# Reading a nanobody interface on lactoylglutathione lyase

The surface of lactoylglutathione lyase covered by this nanobody was mostly a stretch of beta strands, with loops at its edges. It presented aromatic rings and methionines alongside acidic side chains and exposed backbone.

Target sequence: MLNLNSVMIGTKQLKALGAFYEKVLGKPADMFDAENGFFGWQVGSGYFSVLEHSEMGGKAKDPGRVMLNFETPQVKEEFERIKALGAAVIRAPYEMGGGWIATLADPDGNYFQLVTPMP

Starting nanobody: EVQLVESGGGLVQPGGSLTLSCAASGSIGRILNSAWYRQAPGKKRELVAGINIFGTTKYADSVKGRFTISRDNAKNSVYLQMNSLRAEDTAVYYCAVIVLNGGMTYHWGQGTLVTVSS

Backbone model:
Amino acid sequence: MLNLNSVMIGTKQLKALGAFYEKVLGKPADMFDAENGFFGWQVGSGYFSVLEHSEMGGKAKDPGRVMLNFETPQVKEEFERIKALGAAVIRAPYEMGGGWIATLADPDGNYFQLVTPMP
Amino acid sequence: EVQLVESGGGLVQPGGSLTLSCAASGSIGRILNSAWYRQAPGKKRELVAGINIFGTTKYADSVKGRFTISRDNAKNSVYLQMNSLRAEDTAVYYCAVIVLNGGMTYHWGQGTLVTVSS
Repeated sequence: MLNLNSVMIGTKQLKALGAFYEKVLGKPADMFDAENGFFGWQVGSGYFSVLEHSEMGGKAKDPGRVMLNFETPQVKEEFERIKALGAAVIRAPYEMGGGWIATLADPDGNYFQLVTPMP
Repeated sequence: EVQLVESGGGLVQPGGSLTLSCAASGSIGRILNSAWYRQAPGKKRELVAGINIFGTTKYADSVKGRFTISRDNAKNSVYLQMNSLRAEDTAVYYCAVIVLNGGMTYHWGQGTLVTVSS
């Protein structure tokens, strides 16, 4: 059996990307090393981390291919807050299936979504 | 439990070389981030070199071109090759790792002394 243990994002702009996700998630990284360049968060039974990767230059070529989905009962409010943090707007909030979805991009251009928790 | 054991320190003349080794043992899991730090008497601890799971390396400006960090994942070991040593490299050198094994934890070795002196 497989378990999704972790997601690792490699970046050439670690300080910017790590700080962005701290603000989006509303909490400091659970594991942080400024000198050696590491941001890590516990997410349920798994982990999300951002690390330096010297070969990861530029923007994602197909940024919608893999998207992190963050649940919130307040999609519109969180969208405005995260937009104000400088996230690129890919698609403004819209209704779907009795809930709301919005799509934004992080500083590397990776798409992520805000989604209403489904009943 | 994770244990880190540094070795390879000692007394060396200016211009000489040393290889530091750090062997990790115990419930290691996967090493996400490894580093060598150093602390000279009366100074703050500073990063010397780091290497992460992607193989990306980072060096303090004072050691660039002289020091090389490397790793052997099969042995759970991290190395620091120190060439063209100078008196200002005298310090206690510490190995540190971030590991993922049921949880994300940070571990430090006890340190190994490097003395660069005539």

In the starting design, the binder's CDR3 loop lay across target Met31, Phe38 and Tyr47, while CDR1 met target Asn36 and Phe38. CDR2 covered target Met8, Gly10 and the segment from Leu51 to Ser54. Residues are numbered sequentially along each chain, not by an antibody scheme.

Every structure and outcome here was predicted by a model, and no binding was measured. Each round compared a variant with the baseline, meaning the best design up to that point.

## Round 1: p.Tyr106Val

The CDR3 edit p.Tyr106Val scored below the starting design. The binder's tyrosine had rested against target Met31 and hydrogen-bonded to target Asp33, whereas valine could not be placed reliably. A short, nonpolar side chain probably lacked the reach and polarity to engage that aspartate.

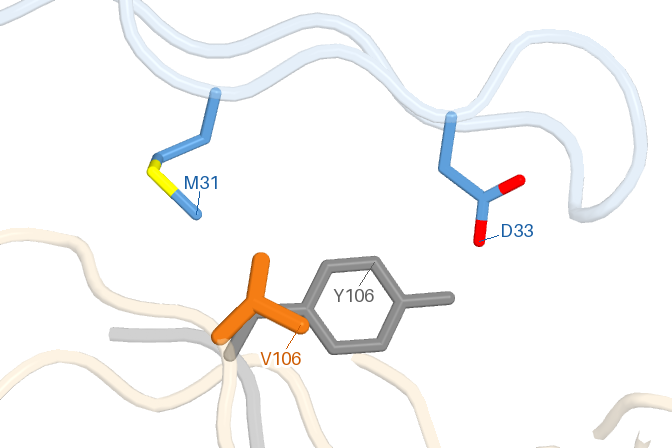
The p.Tyr106Val edit beside target Met31 and Asp33, with the old side chain in gray, the new one in orange and target residues in blue. Throughout, dashed lines are the polar contacts of just the one model drawn; the text follows the consensus of the predictions, so the two can differ.

## Round 2: p.Asn33Trp

In CDR1, p.Asn33Trp was predicted to be very harmful. The binder's asparagine had touched target Asn36 and Phe38, with a hydrogen bond to Asn36. The model gave no dependable arrangement for tryptophan, whose large ring system may have needed more room than the site offered.

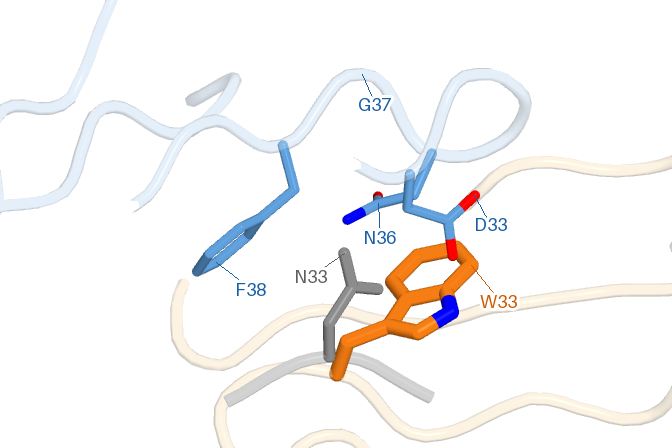
The p.Asn33Trp edit with target Asp33, Asn36, Gly37 and Phe38.

## Round 3: p.Asn33Ile

At the same position, p.Asn33Ile was superior by the score and became the baseline. Isoleucine gave up the hydrogen bond to target Asn36 but stayed against that residue and target Phe38. A compact hydrophobic side chain plausibly suited the neighboring aromatic ring.

Contacts also shifted elsewhere, which may have contributed. Binder Arg30 gained a hydrogen bond to target Asn5, as did the backbone of binder Gly103 to target Tyr47. Binder Tyr37 switched its hydrogen bond from target Asp33 to Asn36, while binder Ser34 and Leu47 lost their contacts with that asparagine.

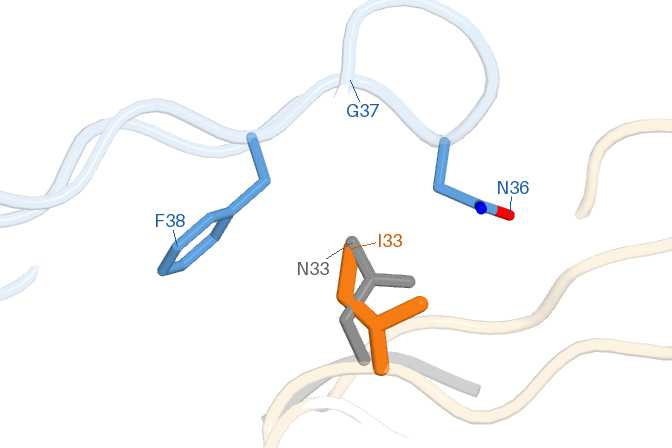
The p.Asn33Ile edit next to target Asn36, Gly37 and Phe38.

## Round 4: p.Ile98Glu

With p.Ile98Glu in CDR3, the nanobody was less likely to bind, by the model. Isoleucine had nestled against target Met31 and Phe38, and the glutamate's placement was uncertain. Burying a carboxylate among nonpolar groups is costly, and nearby target Asp33 may have added repulsion.

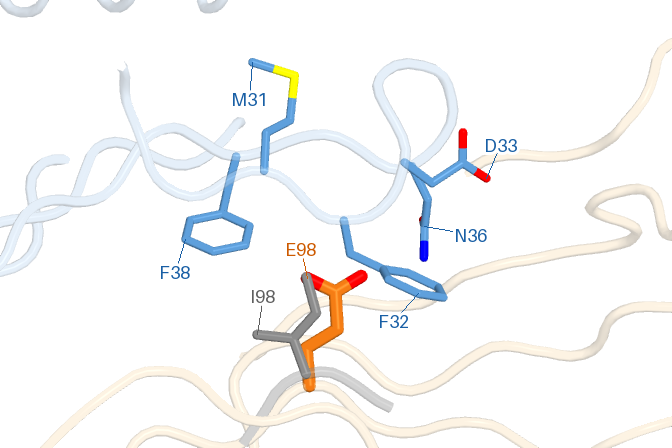
The p.Ile98Glu edit among target Met31, Phe32, Asp33, Asn36 and Phe38.

## Round 5: p.Asn52Asp

The CDR2 edit p.Asn52Asp scored far below the baseline. Binder Asn52 had touched target Leu51 and hydrogen-bonded to the backbone of target Glu52, but no trustworthy contacts emerged for aspartate. Although similar in shape, aspartate lacks the amide's hydrogen-bond donor and carries a negative charge, either of which could have mattered beside a glutamate.

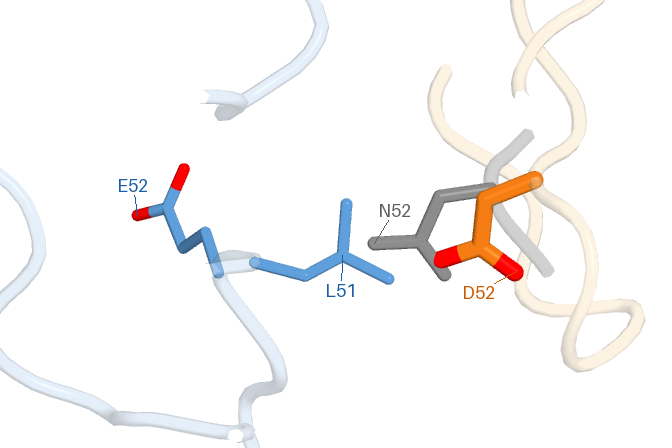
The p.Asn52Asp edit beside target Leu51 and Glu52.

## Round 6: p.Leu100Pro

Back in CDR3, p.Leu100Pro was inferior by the score. Proline lay against target Tyr47 just as leucine had, so the local contact did not explain the drop.

Binder Arg30, Phe54 and Met104 lost contact with target Asn5, Ile9 and Trp41, respectively. Meanwhile, binder Tyr37 gained a hydrogen bond to target Asp33, and binder Leu47 and Tyr106 reached target Asn36. Proline's restricted backbone may have changed how the loop sat.

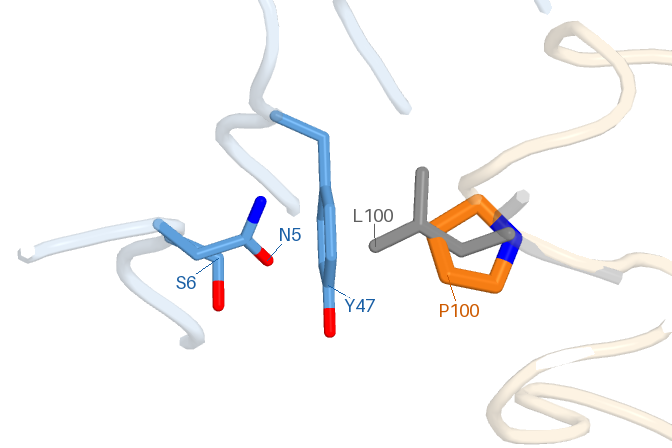
The p.Leu100Pro edit with target Asn5, Ser6 and Tyr47.

## Round 7: p.Phe54Asp

By the model, p.Phe54Asp in CDR2 made binding much less likely. The binder's phenylalanine had covered target Ile9, Gly10, Leu51 and His53, and the variant yielded no reliable bound arrangement. Glycine leaves room for a ring to lie close to a strand, and a small, charged aspartate was probably a poor filler for that space.

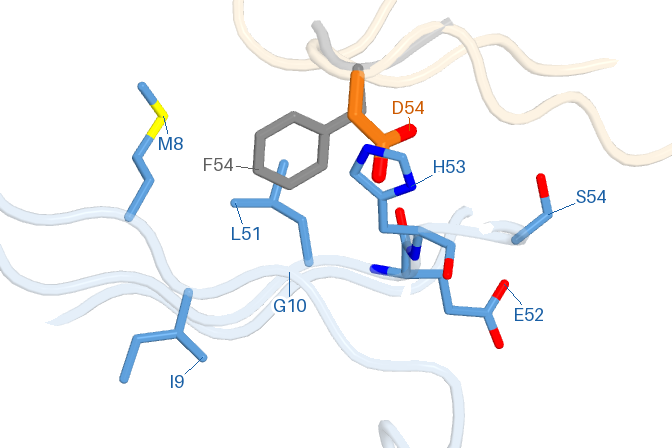
The p.Phe54Asp variant laid onto the earlier design's pose, with target Met8 to Gly10 and Leu51 to Ser54.

## Round 8: p.Asn52Arg

The p.Asn52Arg edit in CDR2 was predicted to be severely harmful. Asparagine had fitted against target Leu51 and bonded to the backbone of target Glu52, while arginine's position remained unresolved. A positive charge might look attractive near glutamate, but this long side chain may have been unable to reproduce the close fit to the backbone.

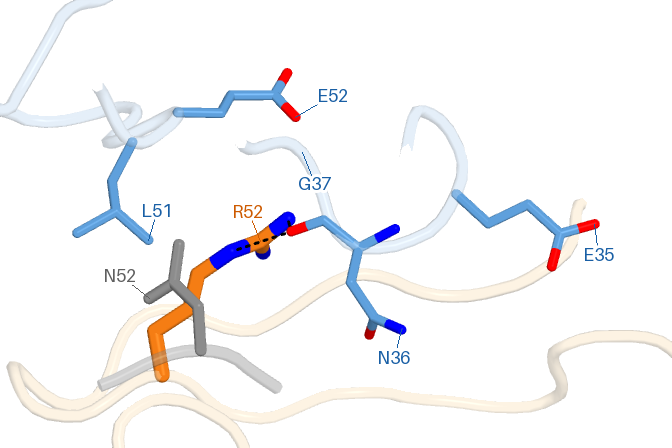
The p.Asn52Arg edit with target Glu35, Asn36, Gly37, Leu51 and Glu52.

## Round 9: p.Met104Phe

In CDR3, p.Met104Phe scored above the baseline and was carried forward with p.Asn33Ile. Phenylalanine kept methionine's contacts with target Met31, Phe38, Gly40 and Trp41, and also reached target Tyr47. A broad, rigid ring likely filled this aromatic patch more fully than a flexible chain. Elsewhere, binder Ile98 came against target Asp33, and binder Gly102 lost its backbone hydrogen bond to target Tyr47.

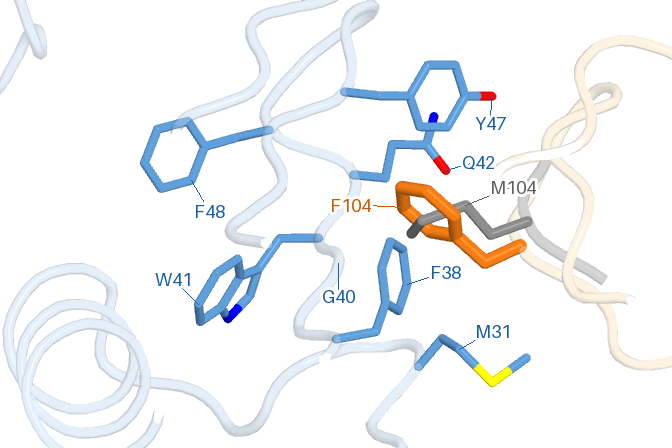
The p.Met104Phe edit amid target residues including Met31, Phe38, Gly40, Trp41 and Tyr47.

## Round 10: p.Tyr106Arg

The CDR3 edit p.Tyr106Arg was predicted to be helpful, and it joined the baseline. Arginine preserved the contact with target Met31, lay against target Asp33, and replaced tyrosine's hydrogen bond to that aspartate with a salt bridge. Taken with the valine result, this suggested that the position rewarded a long side chain with a tip that complemented the acid.

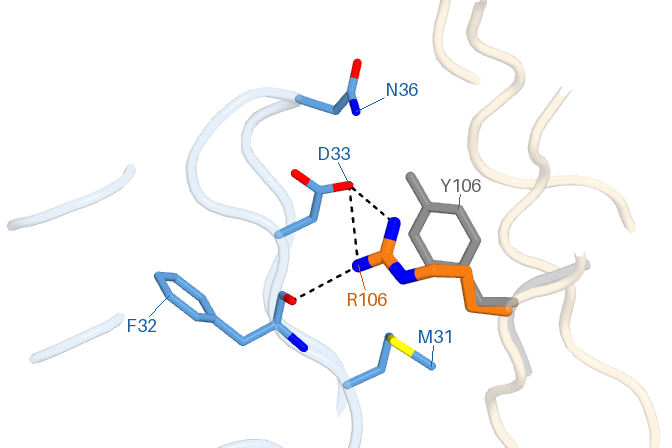
The p.Tyr106Arg edit beside target Met31, Phe32, Asp33 and Asn36.

## Round 11: p.Leu100Tyr

A variant carrying p.Leu100Tyr in CDR3 scored about level with the baseline and was not kept. Like leucine, tyrosine touched target Tyr47, and it added contact with target Gly46 and hydrogen bonds to the backbone of target Ser45 and Gly46.

Binder Arg30, Asn52 and Thr56 also gained contacts, but binder Lys58, Ile98 and Gly103 lost theirs with target Glu35, Phe38 and Tyr47, respectively. The gains and losses may have cancelled out.

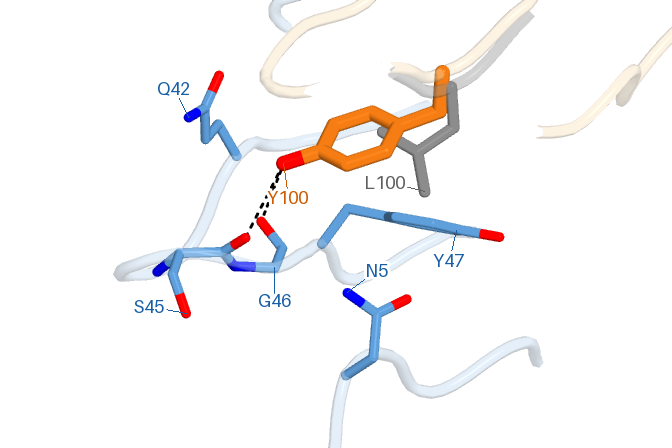
The p.Leu100Tyr edit with target Asn5, Gln42, Ser45, Gly46 and Tyr47.

## Round 12: p.Phe104Asn

By the score, p.Phe104Asn in CDR3 was far inferior. Asparagine still touched target Met31 and Phe38 but no longer reached target Gly40, Trp41 or Tyr47. A small polar group probably left this hydrophobic patch poorly covered. Binder Thr56 and Gly102 gained contacts elsewhere, while binder Arg30 and Leu47 lost theirs with target Ser6 and Asn36, respectively.

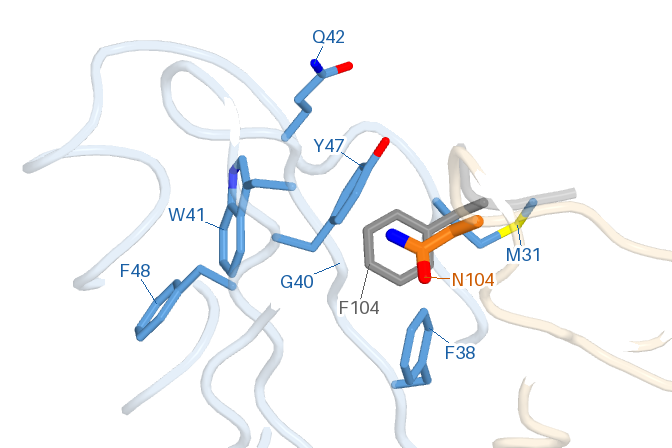
The p.Phe104Asn edit amid target residues including Met31, Phe38, Gly40, Trp41 and Tyr47.

## Round 13: p.Asn52His

With p.Asn52His in CDR2, the design scored far below the baseline. Histidine retained the hydrogen bond to the backbone of target Glu52 and added packing against target Leu51 and Glu52, so its own contacts did not explain the result. However, binder Thr56 lost its hydrogen bond to the backbone of target Ser54, and binder Lys58 parted from target Asn36. The bulkier ring may have fitted at its neighbors' expense.

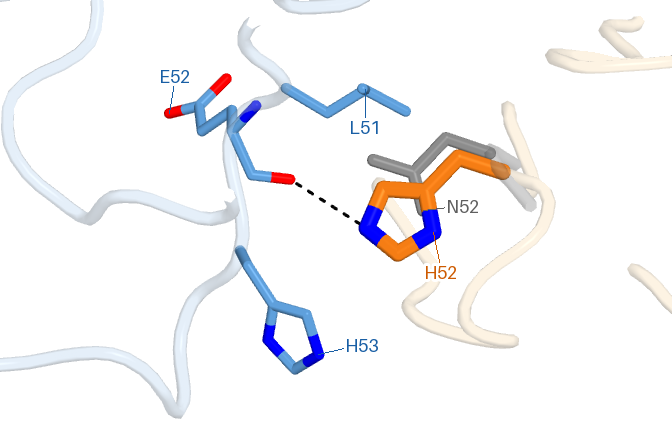
The p.Asn52His edit next to target Leu51, Glu52 and His53.

## Round 14: p.Ile98Leu

The CDR3 edit p.Ile98Leu was predicted to be harmless but offered no advantage, so isoleucine stayed. Leucine held on to target Met31 and Phe38 and dropped the contact with target Asp33. Set beside the glutamate result, this suggested that hydrophobic character mattered more here than exact branching.

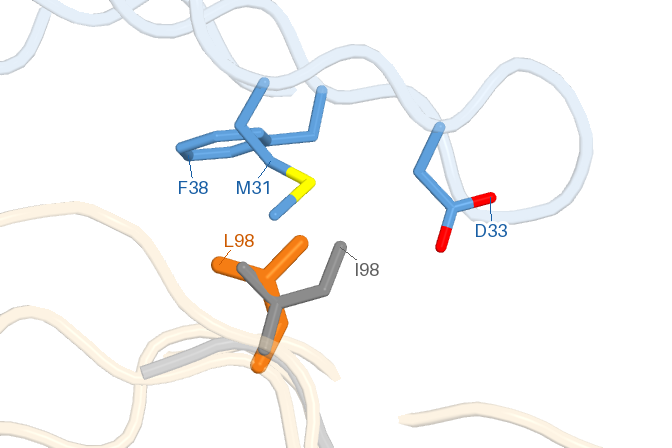
The p.Ile98Leu edit with target Met31, Asp33 and Phe38.

## Round 15: p.Ile53Tyr

In CDR2, p.Ile53Tyr left the nanobody about as likely to bind, by the model, and the baseline stood. Tyrosine leaned on target Met8 as isoleucine had, finding no new partner for its ring. Binder Asn52 gained contact with target Leu51, and binder Thr56 bonded to the backbone of target Glu52, without evident benefit.

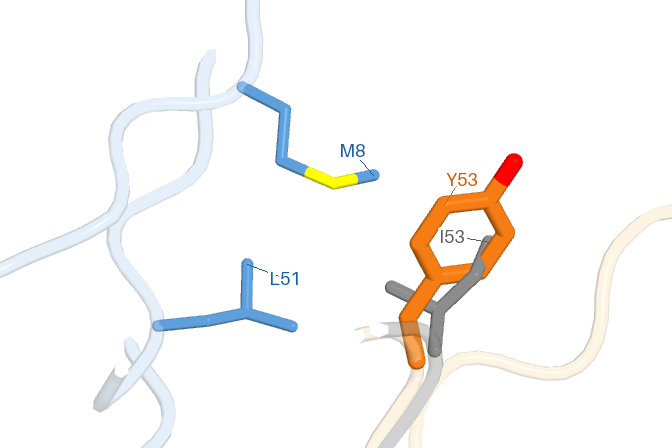
The p.Ile53Tyr edit beside target Met8 and Leu51.

## Round 16: p.Thr56Ser

The p.Thr56Ser edit in CDR2 was comparable by the score and was not adopted. Serine kept threonine's hydrogen bond to the backbone of target Ser54, although binder Lys58 lost contact with target Glu35. Threonine's extra methyl group apparently contributed little.

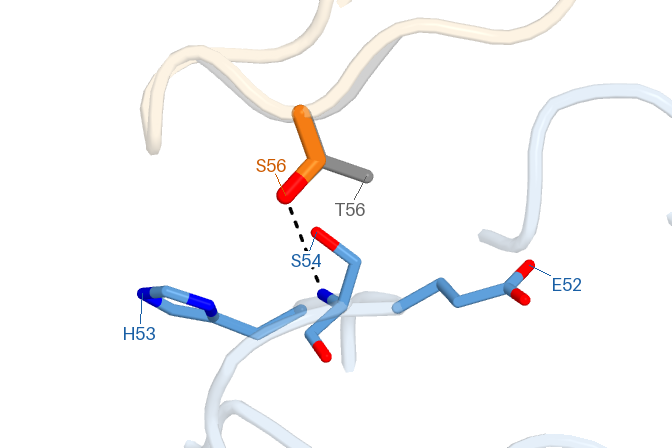
The p.Thr56Ser edit with target Glu52, His53 and Ser54.

## Round 17: p.Ile53Val

Predicted to be harmless, p.Ile53Val in CDR2 neither improved on nor replaced the baseline. The shorter valine still reached target Met8, while binder Lys58 slipped away from target Glu35. Since valine, isoleucine and tyrosine fared alike, contact with that methionine seemed to demand no particular size.

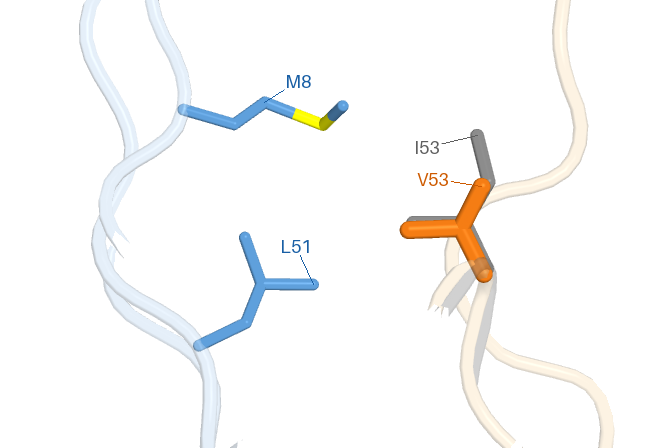
The p.Ile53Val edit next to target Met8 and Leu51.

## Round 18: p.Thr56Gln

The CDR2 edit p.Thr56Gln scored roughly the same as the baseline, which was retained. Glutamine preserved the bond to the backbone of target Ser54, added one to its side chain and touched target His53. These additions may have been offset by the cost of ordering a longer side chain and removing it from water.

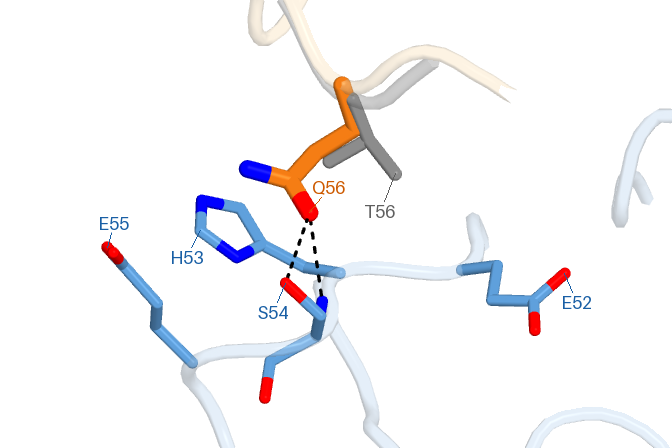
The p.Thr56Gln edit with target Glu52, His53, Ser54 and Glu55.

## The best design and what this target wants

The best design combined p.Asn33Ile, p.Met104Phe and p.Tyr106Arg. It scored far above the start, although confidence in its predicted interface was only moderate.

Final nanobody: EVQLVESGGGLVQPGGSLTLSCAASGSIGRILISAWYRQAPGKKRELVAGINIFGTTKYADSVKGRFTISRDNAKNSVYLQMNSLRAEDTAVYYCAVIVLNGGFTRHWGQGTLVTVSS

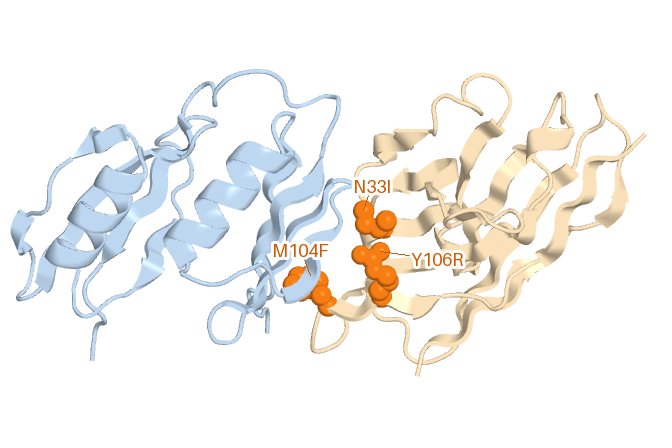
The whole final complex, with the target in pale blue, the binder in pale orange and the changed side chains, binder Ile33, Phe104 and Arg106, as orange spheres.

The predictions favored hydrophobic cover over the strands around target Met31, Phe38 and Tyr47. On the binder, that meant phenylalanine at 104, isoleucine or leucine at 98, and isoleucine at 33. At the edge of that patch, they preferred arginine at binder position 106, paired with target Asp33.

In CDR2, they favored keeping binder Phe54 over target Gly10, Leu51 and His53, and the small, neutral binder Asn52 against the backbone of target Glu52. Binder positions 53 and 56 were more forgiving, accepting the hydrophobic and polar alternatives tried there, respectively, and position 100 took leucine or tyrosine.

The choices to avoid in the binder, by these predictions, were acids at 54 or 98, asparagine at 104, tryptophan at 33, proline at 100, valine at 106, and added charge or bulk at 52.